User: The target is deazaflavin-dependent nitroreductase from Actinomycetes.

Target sequence: MTDPRLSIRPPEWLKDVNAQIMSDPESSAAVLTVVGRRSGTPRRTPVTLYETEGSRYLVGGFPGADWVRNVRAAETAELSVAGTEERIRLVELDAASAEPILRAWPEVTPDGVAIMRDAGVIPDVTPDSLAAVAGLCPVFRVESA

Starting antibody Fv, numbered sequentially along each chain: VH: EVQLVESGGGLVQPGGSLRLSCAASGFTISNLDIHWVRQAPGKGLEWVGLIKVAKGKAIYDPKFQDRATISADNSKNTAYLQMNSLRAEDTAVYYCAREFFLYLPYWGQGTLVTVSS VL: DIQMTQSPSSLSASVGDRVTITCRASRDVSIFLNWYQQKPGKAPKVLIYYTDRLYEGVPSRFSGSGSGTDYTLTISSLQPEDFATYYCLQSKNTPLTFGQGTKVEIK

Here is the predicted structure of the unmutated complex.
Amino acid sequence: MTDPRLSIRPPEWLKDVNAQIMSDPESSAAVLTVVGRRSGTPRRTPVTLYETEGSRYLVGGFPGADWVRNVRAAETAELSVAGTEERIRLVELDAASAEPILRAWPEVTPDGVAIMRDAGVIPDVTPDSLAAVAGLCPVFRVESA
Amino acid sequence: EVQLVESGGGLVQPGGSLRLSCAASGFTISNLDIHWVRQAPGKGLEWVGLIKVAKGKAIYDPKFQDRATISADNSKNTAYLQMNSLRAEDTAVYYCAREFFLYLPYWGQGTLVTVSS
Amino acid sequence: DIQMTQSPSSLSASVGDRVTITCRASRDVSIFLNWYQQKPGKAPKVLIYYTDRLYEGVPSRFSGSGSGTDYTLTISSLQPEDFATYYCLQSKNTPLTFGQGTKVEIK
């Protein structure tokens, strides 16, 4: 159970990208706000929202990311898309349910999965490699709270 | 695979209009920014504008603001560029491009618009 | 609007030469300076994004550097297939603006 990839965090340079996104109120990026598990203050993170067959999903491409850990500690979060804010609950899927979402991830965010590969989460950017990290990279279904 | 295909180019008379399509496949445009960039023959790249598809909001280079409209149709997974009052200097290859977090990794092949009498 | 000044406008170099192309922004663009290669008749292709990140499949002889307002694209050992026009793009603020381009010709 001690997969060293569980500690992999987003690369430090991605913080500059996130800061620019967060500074622009007109950004098209989806933004997740969740209370920090240690600080108790709101933490905002740009996320990739995947909508398919009437359901919406988020993927923790970096298992050690703070937002993943904060979501597991929180009862609710806020999701902002195109200026519309929604109070949500995130339901973590089991590995079997997560697999098809992860298999689609290379098409959902090709550049995002390339960053995962470069960070050592996956060996390549193929659907099979994404499916193989079911249970390592969490998948959350987004529900209205 | 991610693809963008522009269409709608051709010969147009001065004073006319163009209406270009940017059809996307391999991804859904609904929460993305789709950009339009053009290039006159022998000249550099020139940003025209973008559509923030989720908001239905377009942003333009000021030089095109008065005569350009960028839009999108989610049901067809397609973005559009309409330009009116065309002049010879509008002769260019028009590209669409998909943004990923503040850069443009995916471009279409372009469609040529020629404005000539 | 952020103006991008790219230099030189053109250059000729031999296979194996080190080539340097520069872009200067009229204001700070942080890491949001990107480099594109365009061959005749083709769409531009991204080489470098976020100043120094090499895009997938781009040969390692390409590199980017810079910060603030001054940015550089370097080709460490020019190859025949590198005959192309190169553009910088600032993507920090709309309107997005390109440099005017640098045409690289192989002697």

Reply: All structures and binding effects here are computed estimates, untested by experiment.

User: The first variant is heavy-chain K57R/P105I. K57 forms a salt bridge with the target's E26, and P105 grazes its D111. Is the prediction stronger binding, weaker binding or no change?

Reply: Weaker binding is predicted, so the starting design stays. R57 keeps the bridge and I105 rests against D111, but light-chain Y55 loses its hydrogen bond to D111. A nonpolar contact may be poor compensation at a carboxylate.

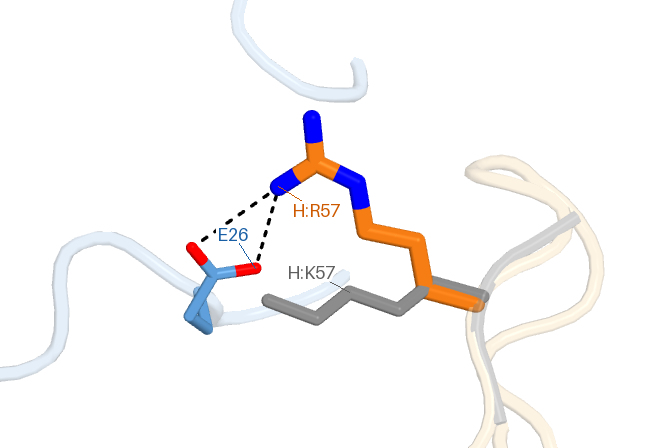
Heavy-chain K57R beside target E26, with the old side chain gray, the new one orange and target residues blue. Dashes in these pictures mark polar contacts in a single prediction; the discussion ignores those that don't recur across predictions.

User: Next is heavy-chain K55R/L102P. K55 pairs with the target's E26 and touches A82, while L102 lies against Q20. What is the expected outcome?

Reply: Binding is likely improved, and both swaps carry forward. R55 gives up the salt bridge but hydrogen-bonds to the backbone of target P25 and E26, still touching A82. Heavy-chain K52 trades its E26 backbone bond for a salt bridge with D24. P102 makes no lasting contact, so the gain plausibly comes from arginine's branched donor group gripping the target loop.

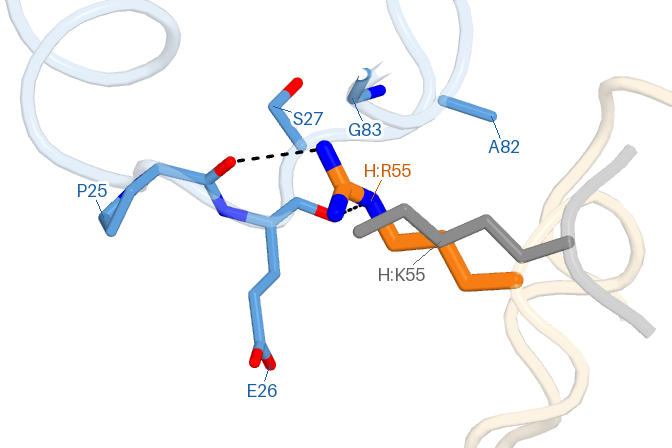
Heavy-chain K55R with target P25, E26, S27 and A82.

User: Consider light-chain Y50F/R53K. Both residues lie against the target's W13, and Y50 also bonds to its backbone and touches V17. Does this raise, lower or preserve predicted binding?

Reply: It roughly preserves it, and neither swap is kept. F50 still covers W13 and V17, and K53 still meets W13. The lost hydroxyl bond appears to matter little while this nonpolar patch stays covered.

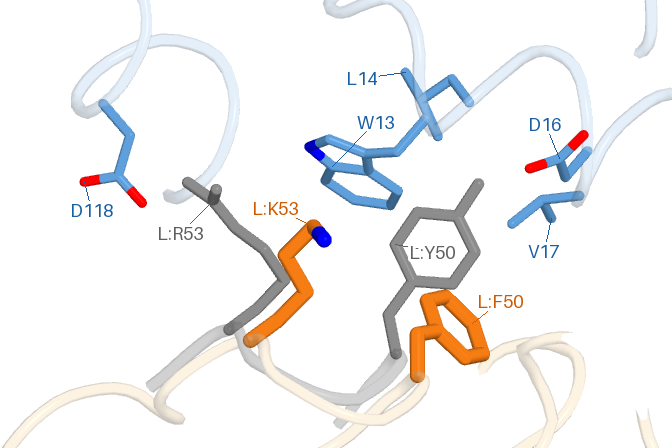
Light-chain Y50F/R53K with target W13, V17 and D118.

User: In heavy-chain A54N with light-chain R53H, the alanine only brushes the target's A82 and the arginine leans on W13. Stronger, weaker or unchanged?

Reply: Stronger in the prediction, making this the best design so far. N54 hydrogen-bonds to the backbone and side chain of target S28 and sits against A82. H53 adds a hydrogen bond to W13, and heavy-chain F100 reaches I115. The small amide seems well matched to the polar loop, though either swap could contribute.

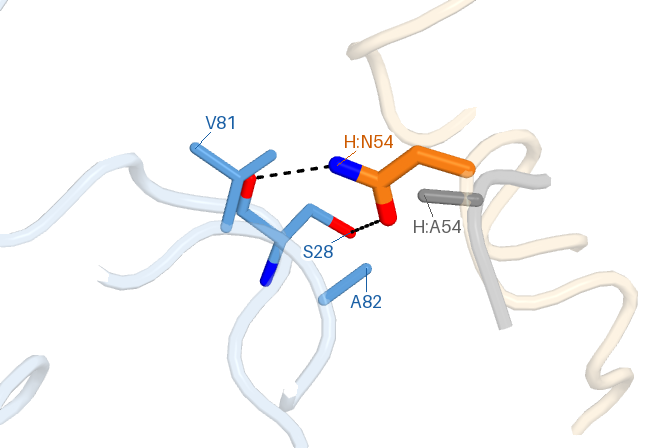
Heavy-chain A54N with target S28, V81 and A82.

User: How should heavy-chain F100V/F101P compare with the best design so far? In CDR-H3, F100 contacts the target's D111 and I115, and F101 covers V17, Q20 and I21.

Reply: Binding is likely impaired, so the pair is dropped. V100 retains only D111, and P101 only I21. Removing both rings probably leaves too much nonpolar surface uncovered, particularly along the helix bearing V17.

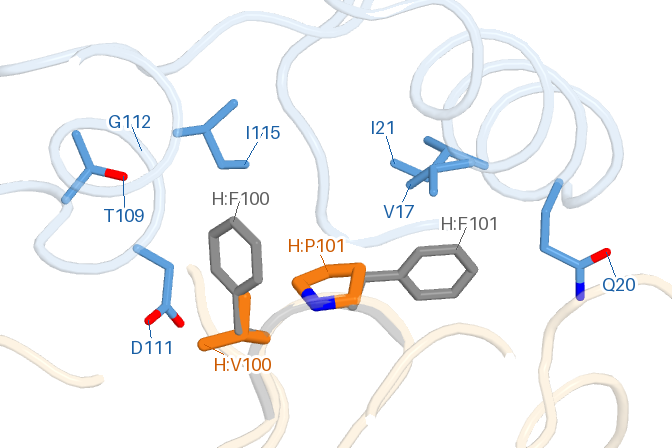
Heavy-chain F100V/F101P with target V17, Q20, I21, D111 and I115.

User: Take heavy-chain R55H with light-chain F32Y. R55 bonds to the target backbone from P25 to S27, and F32 touches V17 and Q20. Does binding rise, fall or hold?

Reply: It is predicted to fall sharply, and the variant is set aside. No reliable binding arrangement emerges, so contacts cannot explain the result. Histidine lacks arginine's reach and tyrosine adds a hydroxyl near a nonpolar patch, but either explanation is a guess.

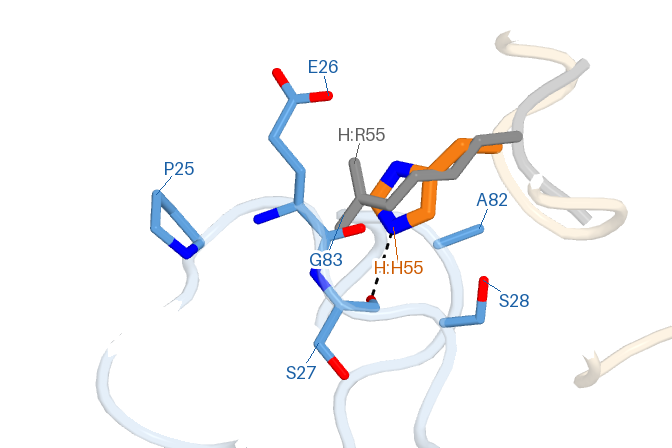
Heavy-chain R55H with target P25, E26, S27 and A82.

User: What about heavy-chain D33Y/F100Y? D33 hydrogen-bonds to the target's S28, and F100 lies against D111 and I115. Stronger, weaker or the same?

Reply: Much weaker in the prediction, and neither swap stays. Again the antibody cannot be placed with confidence. A bulky ring replacing the short aspartate might crowd S28, but the cause is unresolved.

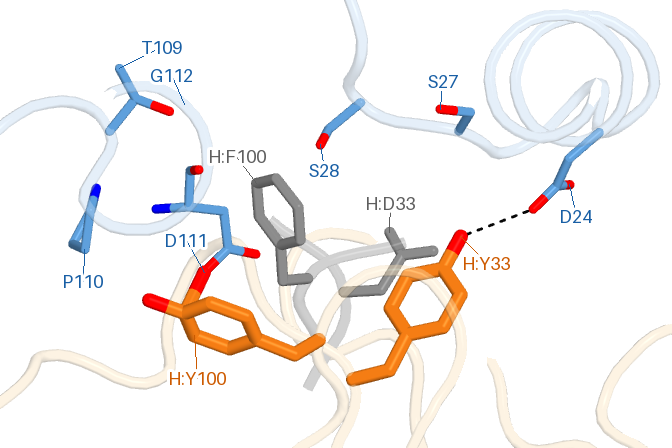
Heavy-chain D33Y/F100Y with target S27, S28 and D111.

User: Now heavy-chain N54A/F101Y with light-chain H53Q. On the target, N54 bonds to S28, F101 covers V17, Q20 and I21, and H53 bonds to W13. What is expected?

Reply: Binding is likely impaired, leaving the best design so far in place. Y101 and Q53 preserve their predecessors' contacts, and heavy-chain P102 now meets V17. A54 loses the S28 bonds, the most visible explanation, although the new hydroxyl could also cost something.

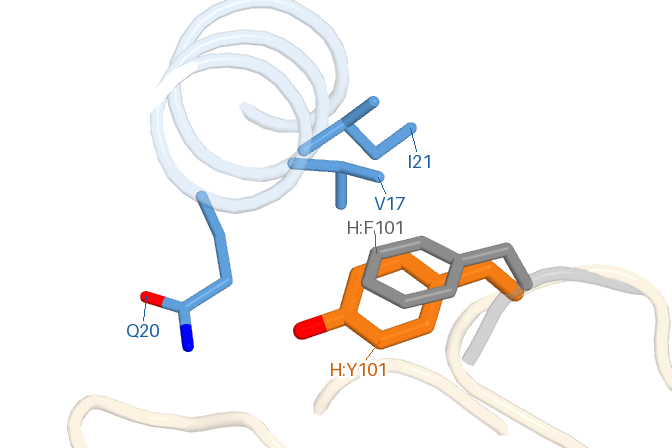
Heavy-chain F101Y with target V17, Q20 and I21.

User: Consider heavy-chain P105Q with light-chain K92E. P105 skims the target's D111, and K92 bonds to Q20 through its own backbone. Is predicted binding raised, lowered or preserved?

Reply: It is lowered greatly, and both swaps are discarded. Q105 gains a hydrogen bond to D111 and E92 keeps the backbone bond, while heavy-chain F100 loses I115. These changes hardly explain so large a drop. Reversing a positive charge near an acidic target surface may contribute, as may losing proline's constraint on CDR-H3.

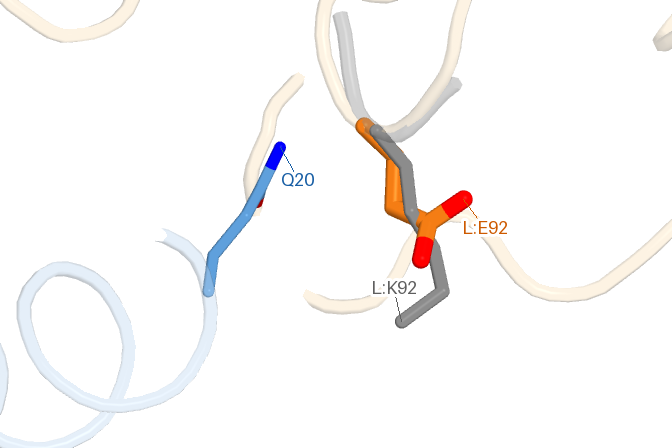
Light-chain K92E with target Q20.

User: Next, heavy-chain N54A/F101L with light-chain H53E. The old residues hold the target's S28, its V17, Q20 and I21 patch, and its W13, respectively. Stronger, weaker or unchanged?

Reply: Far weaker binding is predicted, so nothing carries forward. A54 touches S28 without bonding, L101 reaches only V17, and heavy-chain R55 loses its E26 backbone bond. E53 still bonds to W13 but probably puts negative charge near target D118. New contacts elsewhere, including a salt bridge from heavy-chain R98 to D111, apparently cannot compensate.

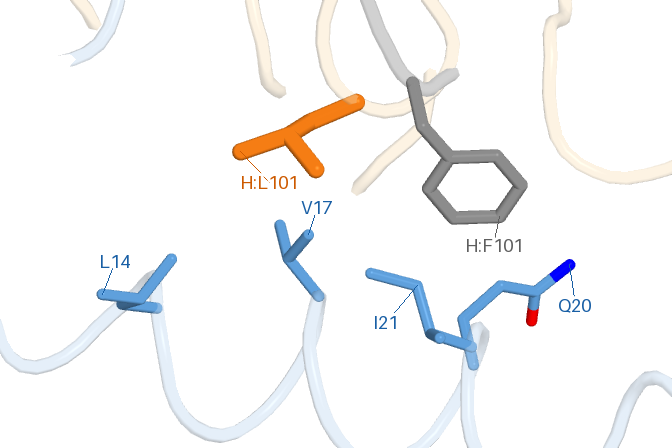
Heavy-chain F101L with target V17, Q20 and I21.

User: What is the outlook for heavy-chain F101T with light-chain E56Y? F101 spans the target's V17, Q20 and I21, and E56 forms a salt bridge with R117.

Reply: Binding is likely impaired, and the variant is not kept. T101 scarcely reaches V17 and I21, while Y56 rests against R117 without pairing charges. Both reduced helix coverage and the lost bridge could matter.

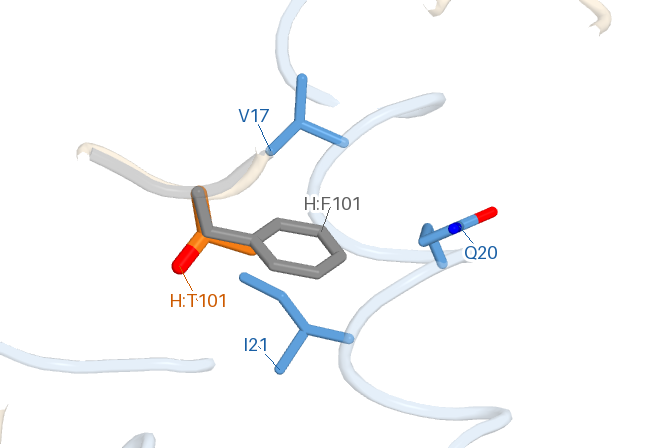
Heavy-chain F101T with target V17, Q20 and I21.

User: Consider heavy-chain N54L/R55W. These CDR-H2 residues hydrogen-bond along the target loop from P25 to S28. Does binding go up, go down or hold?

Reply: It goes down steeply in the prediction, so N54 and R55 remain. L54 touches target S28, V81 and A82 but forms no hydrogen bonds. W55 bonds to the E26 and S27 backbone but loses P25. Nonpolar bulk seems a poor substitute for polar groups and positive charge on this acidic loop.

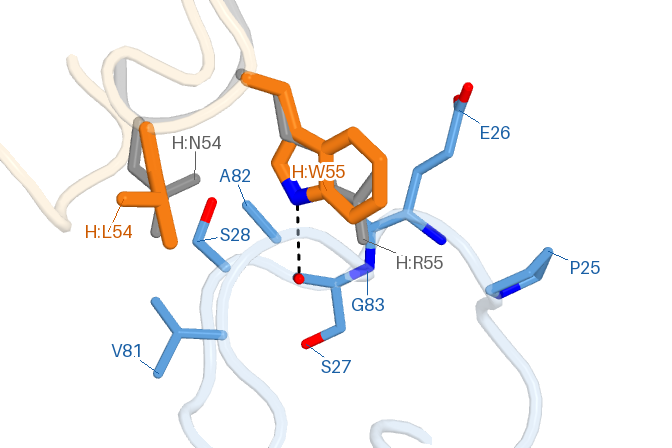
Heavy-chain N54L/R55W with target P25, E26, S28, V81 and A82.

User: And heavy-chain N54A/F101Y with no light-chain swap? N54 bonds to the target's S28, and F101 covers V17, Q20 and I21. Stronger, weaker or the same?

Reply: Weaker binding is predicted, and the pair is dropped. Y101 keeps the helix contacts, while A54 merely grazes A82. The earlier decline therefore did not require light-chain H53Q. The missing S28 bonds remain the likeliest cause, though these two swaps are not separated.

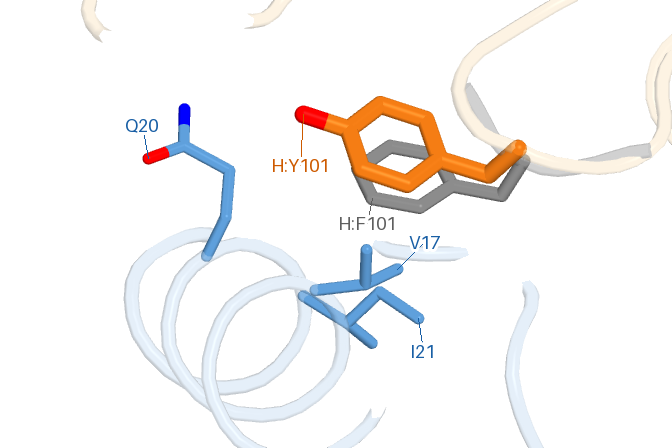
Heavy-chain F101Y beside target V17, Q20 and I21.

User: How should heavy-chain F100V/P102F with light-chain H53R fare? F100 contacts the target's D111 and I115, P102 just brushes V17, and H53 bonds to W13.

Reply: Binding is likely improved, and this becomes the best design so far. F102 spreads over V17, Q20 and I21, while heavy-chain F101 gives up Q20. R53 loses the W13 bond but stays against the ring and forms a salt bridge with target D118. V100 keeps only D111. Since F100V also appeared in a weaker variant, the new ring and bridge are the more plausible sources of the gain.

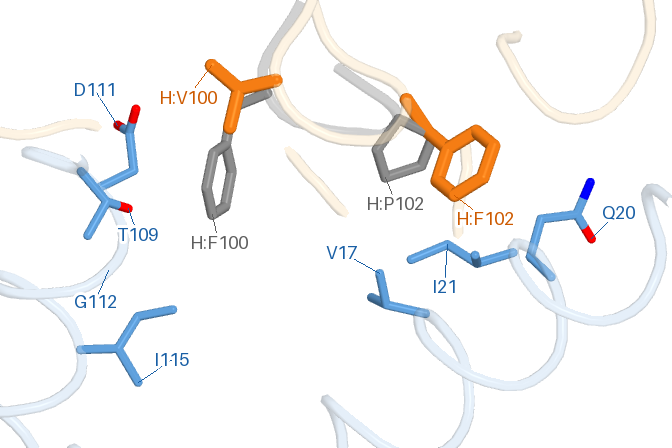
Heavy-chain F100V/P102F with target V17, Q20, I21, D111 and I115.

User: Take heavy-chain Y103F with light-chain R53N. Y103 hydrogen-bonds to the target's D111, and R53 touches W13 and pairs with D118. Is predicted binding raised, lowered or preserved?

Reply: It is lowered, and neither swap is adopted. Without the hydroxyl, F103 has no persistent target contact. N53 bonds to W13 but loses D118. Each swap removes a partner for a target carboxylate, which probably explains the decline.

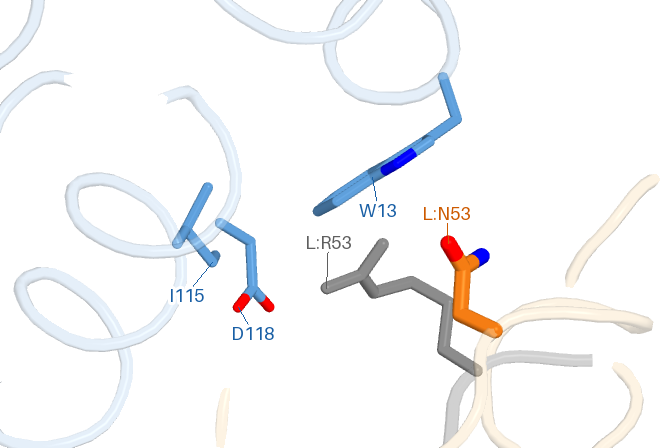
Light-chain R53N with target W13, I115 and D118.

User: In heavy-chain N31G/D33K with light-chain K92Y, N31 skims the target's S28 and V81, D33 bonds to S28, and K92 bonds to Q20 through backbone and side chain. Stronger, weaker or unchanged?

Reply: Weaker binding is predicted, so the variant is set aside. G31 and K33 make no lasting contact, and Y92 lies against Q20 with only the backbone bond. The antibody shifts: heavy-chain R98 and F101 gain contacts around D111, but heavy-chain N54 loses its bond to the S28 backbone. Loosening the hold on that loop may outweigh the gains.

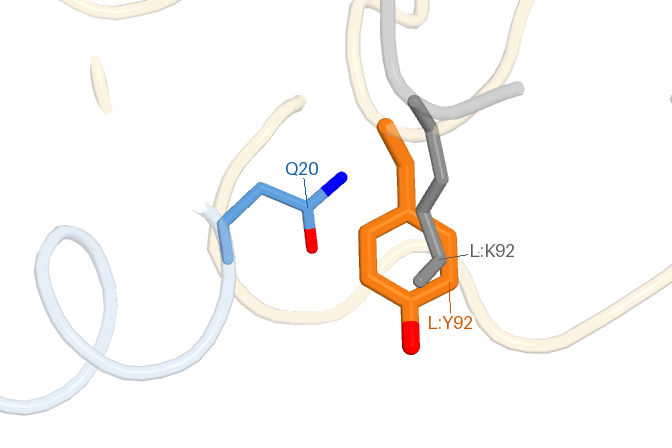
Light-chain K92Y with target Q20.

User: Which design is best overall, and what does this target want?

Reply: The best carries heavy-chain A54N/K55R/F100V/L102F, with the light chain back at its starting sequence. It is predicted to bind far better than the start, with a confidently modelled interface.

Its sequence: VH: EVQLVESGGGLVQPGGSLRLSCAASGFTISNLDIHWVRQAPGKGLEWVGLIKVNRGKAIYDPKFQDRATISADNSKNTAYLQMNSLRAEDTAVYYCAREVFFYLPYWGQGTLVTVSS VL: DIQMTQSPSSLSASVGDRVTITCRASRDVSIFLNWYQQKPGKAPKVLIYYTDRLYEGVPSRFSGSGSGTDYTLTISSLQPEDFATYYCLQSKNTPLTFGQGTKVEIK

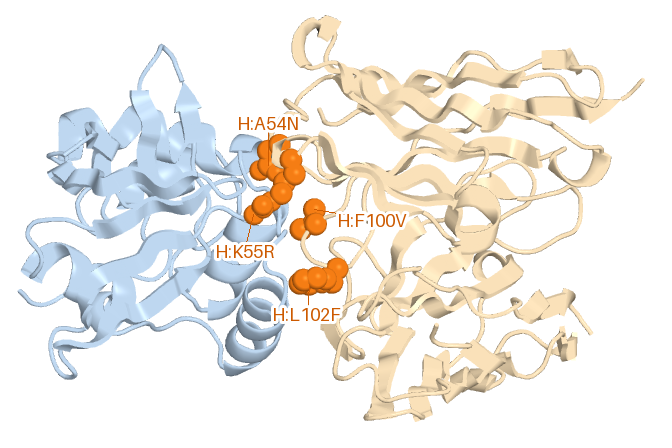
The final complex, with the target pale blue, the antibody pale orange and side chains that differ from the start shown as orange spheres.

The predictions favor polar and basic partners for the target's D24 to S28 loop. In the heavy chain, short D33 and N54 bond to S28, R55 grips the backbone, and K52 and K57 pair with D24 and E26.

Along the target helix from W13 to I21, they favor aromatic cover from heavy-chain F101 and F102 and light-chain F32 and Y50, with light-chain K92 bonding to Q20. Target D111 takes hydrogen bonds from heavy-chain Y103 and Y106, while light-chain R53 and E56 offer opposite charges to D118 and R117. Heavy-chain position 100 can be as small as valine when rings occupy 101 and 102.

The predictions argue against shrinking heavy-chain F101, replacing the polar residues at heavy-chain 33, 54 and 55, altering heavy-chain P105, or placing acids at light-chain 53 and 92. Because every variant combines swaps, these preferences are inferred for individual positions.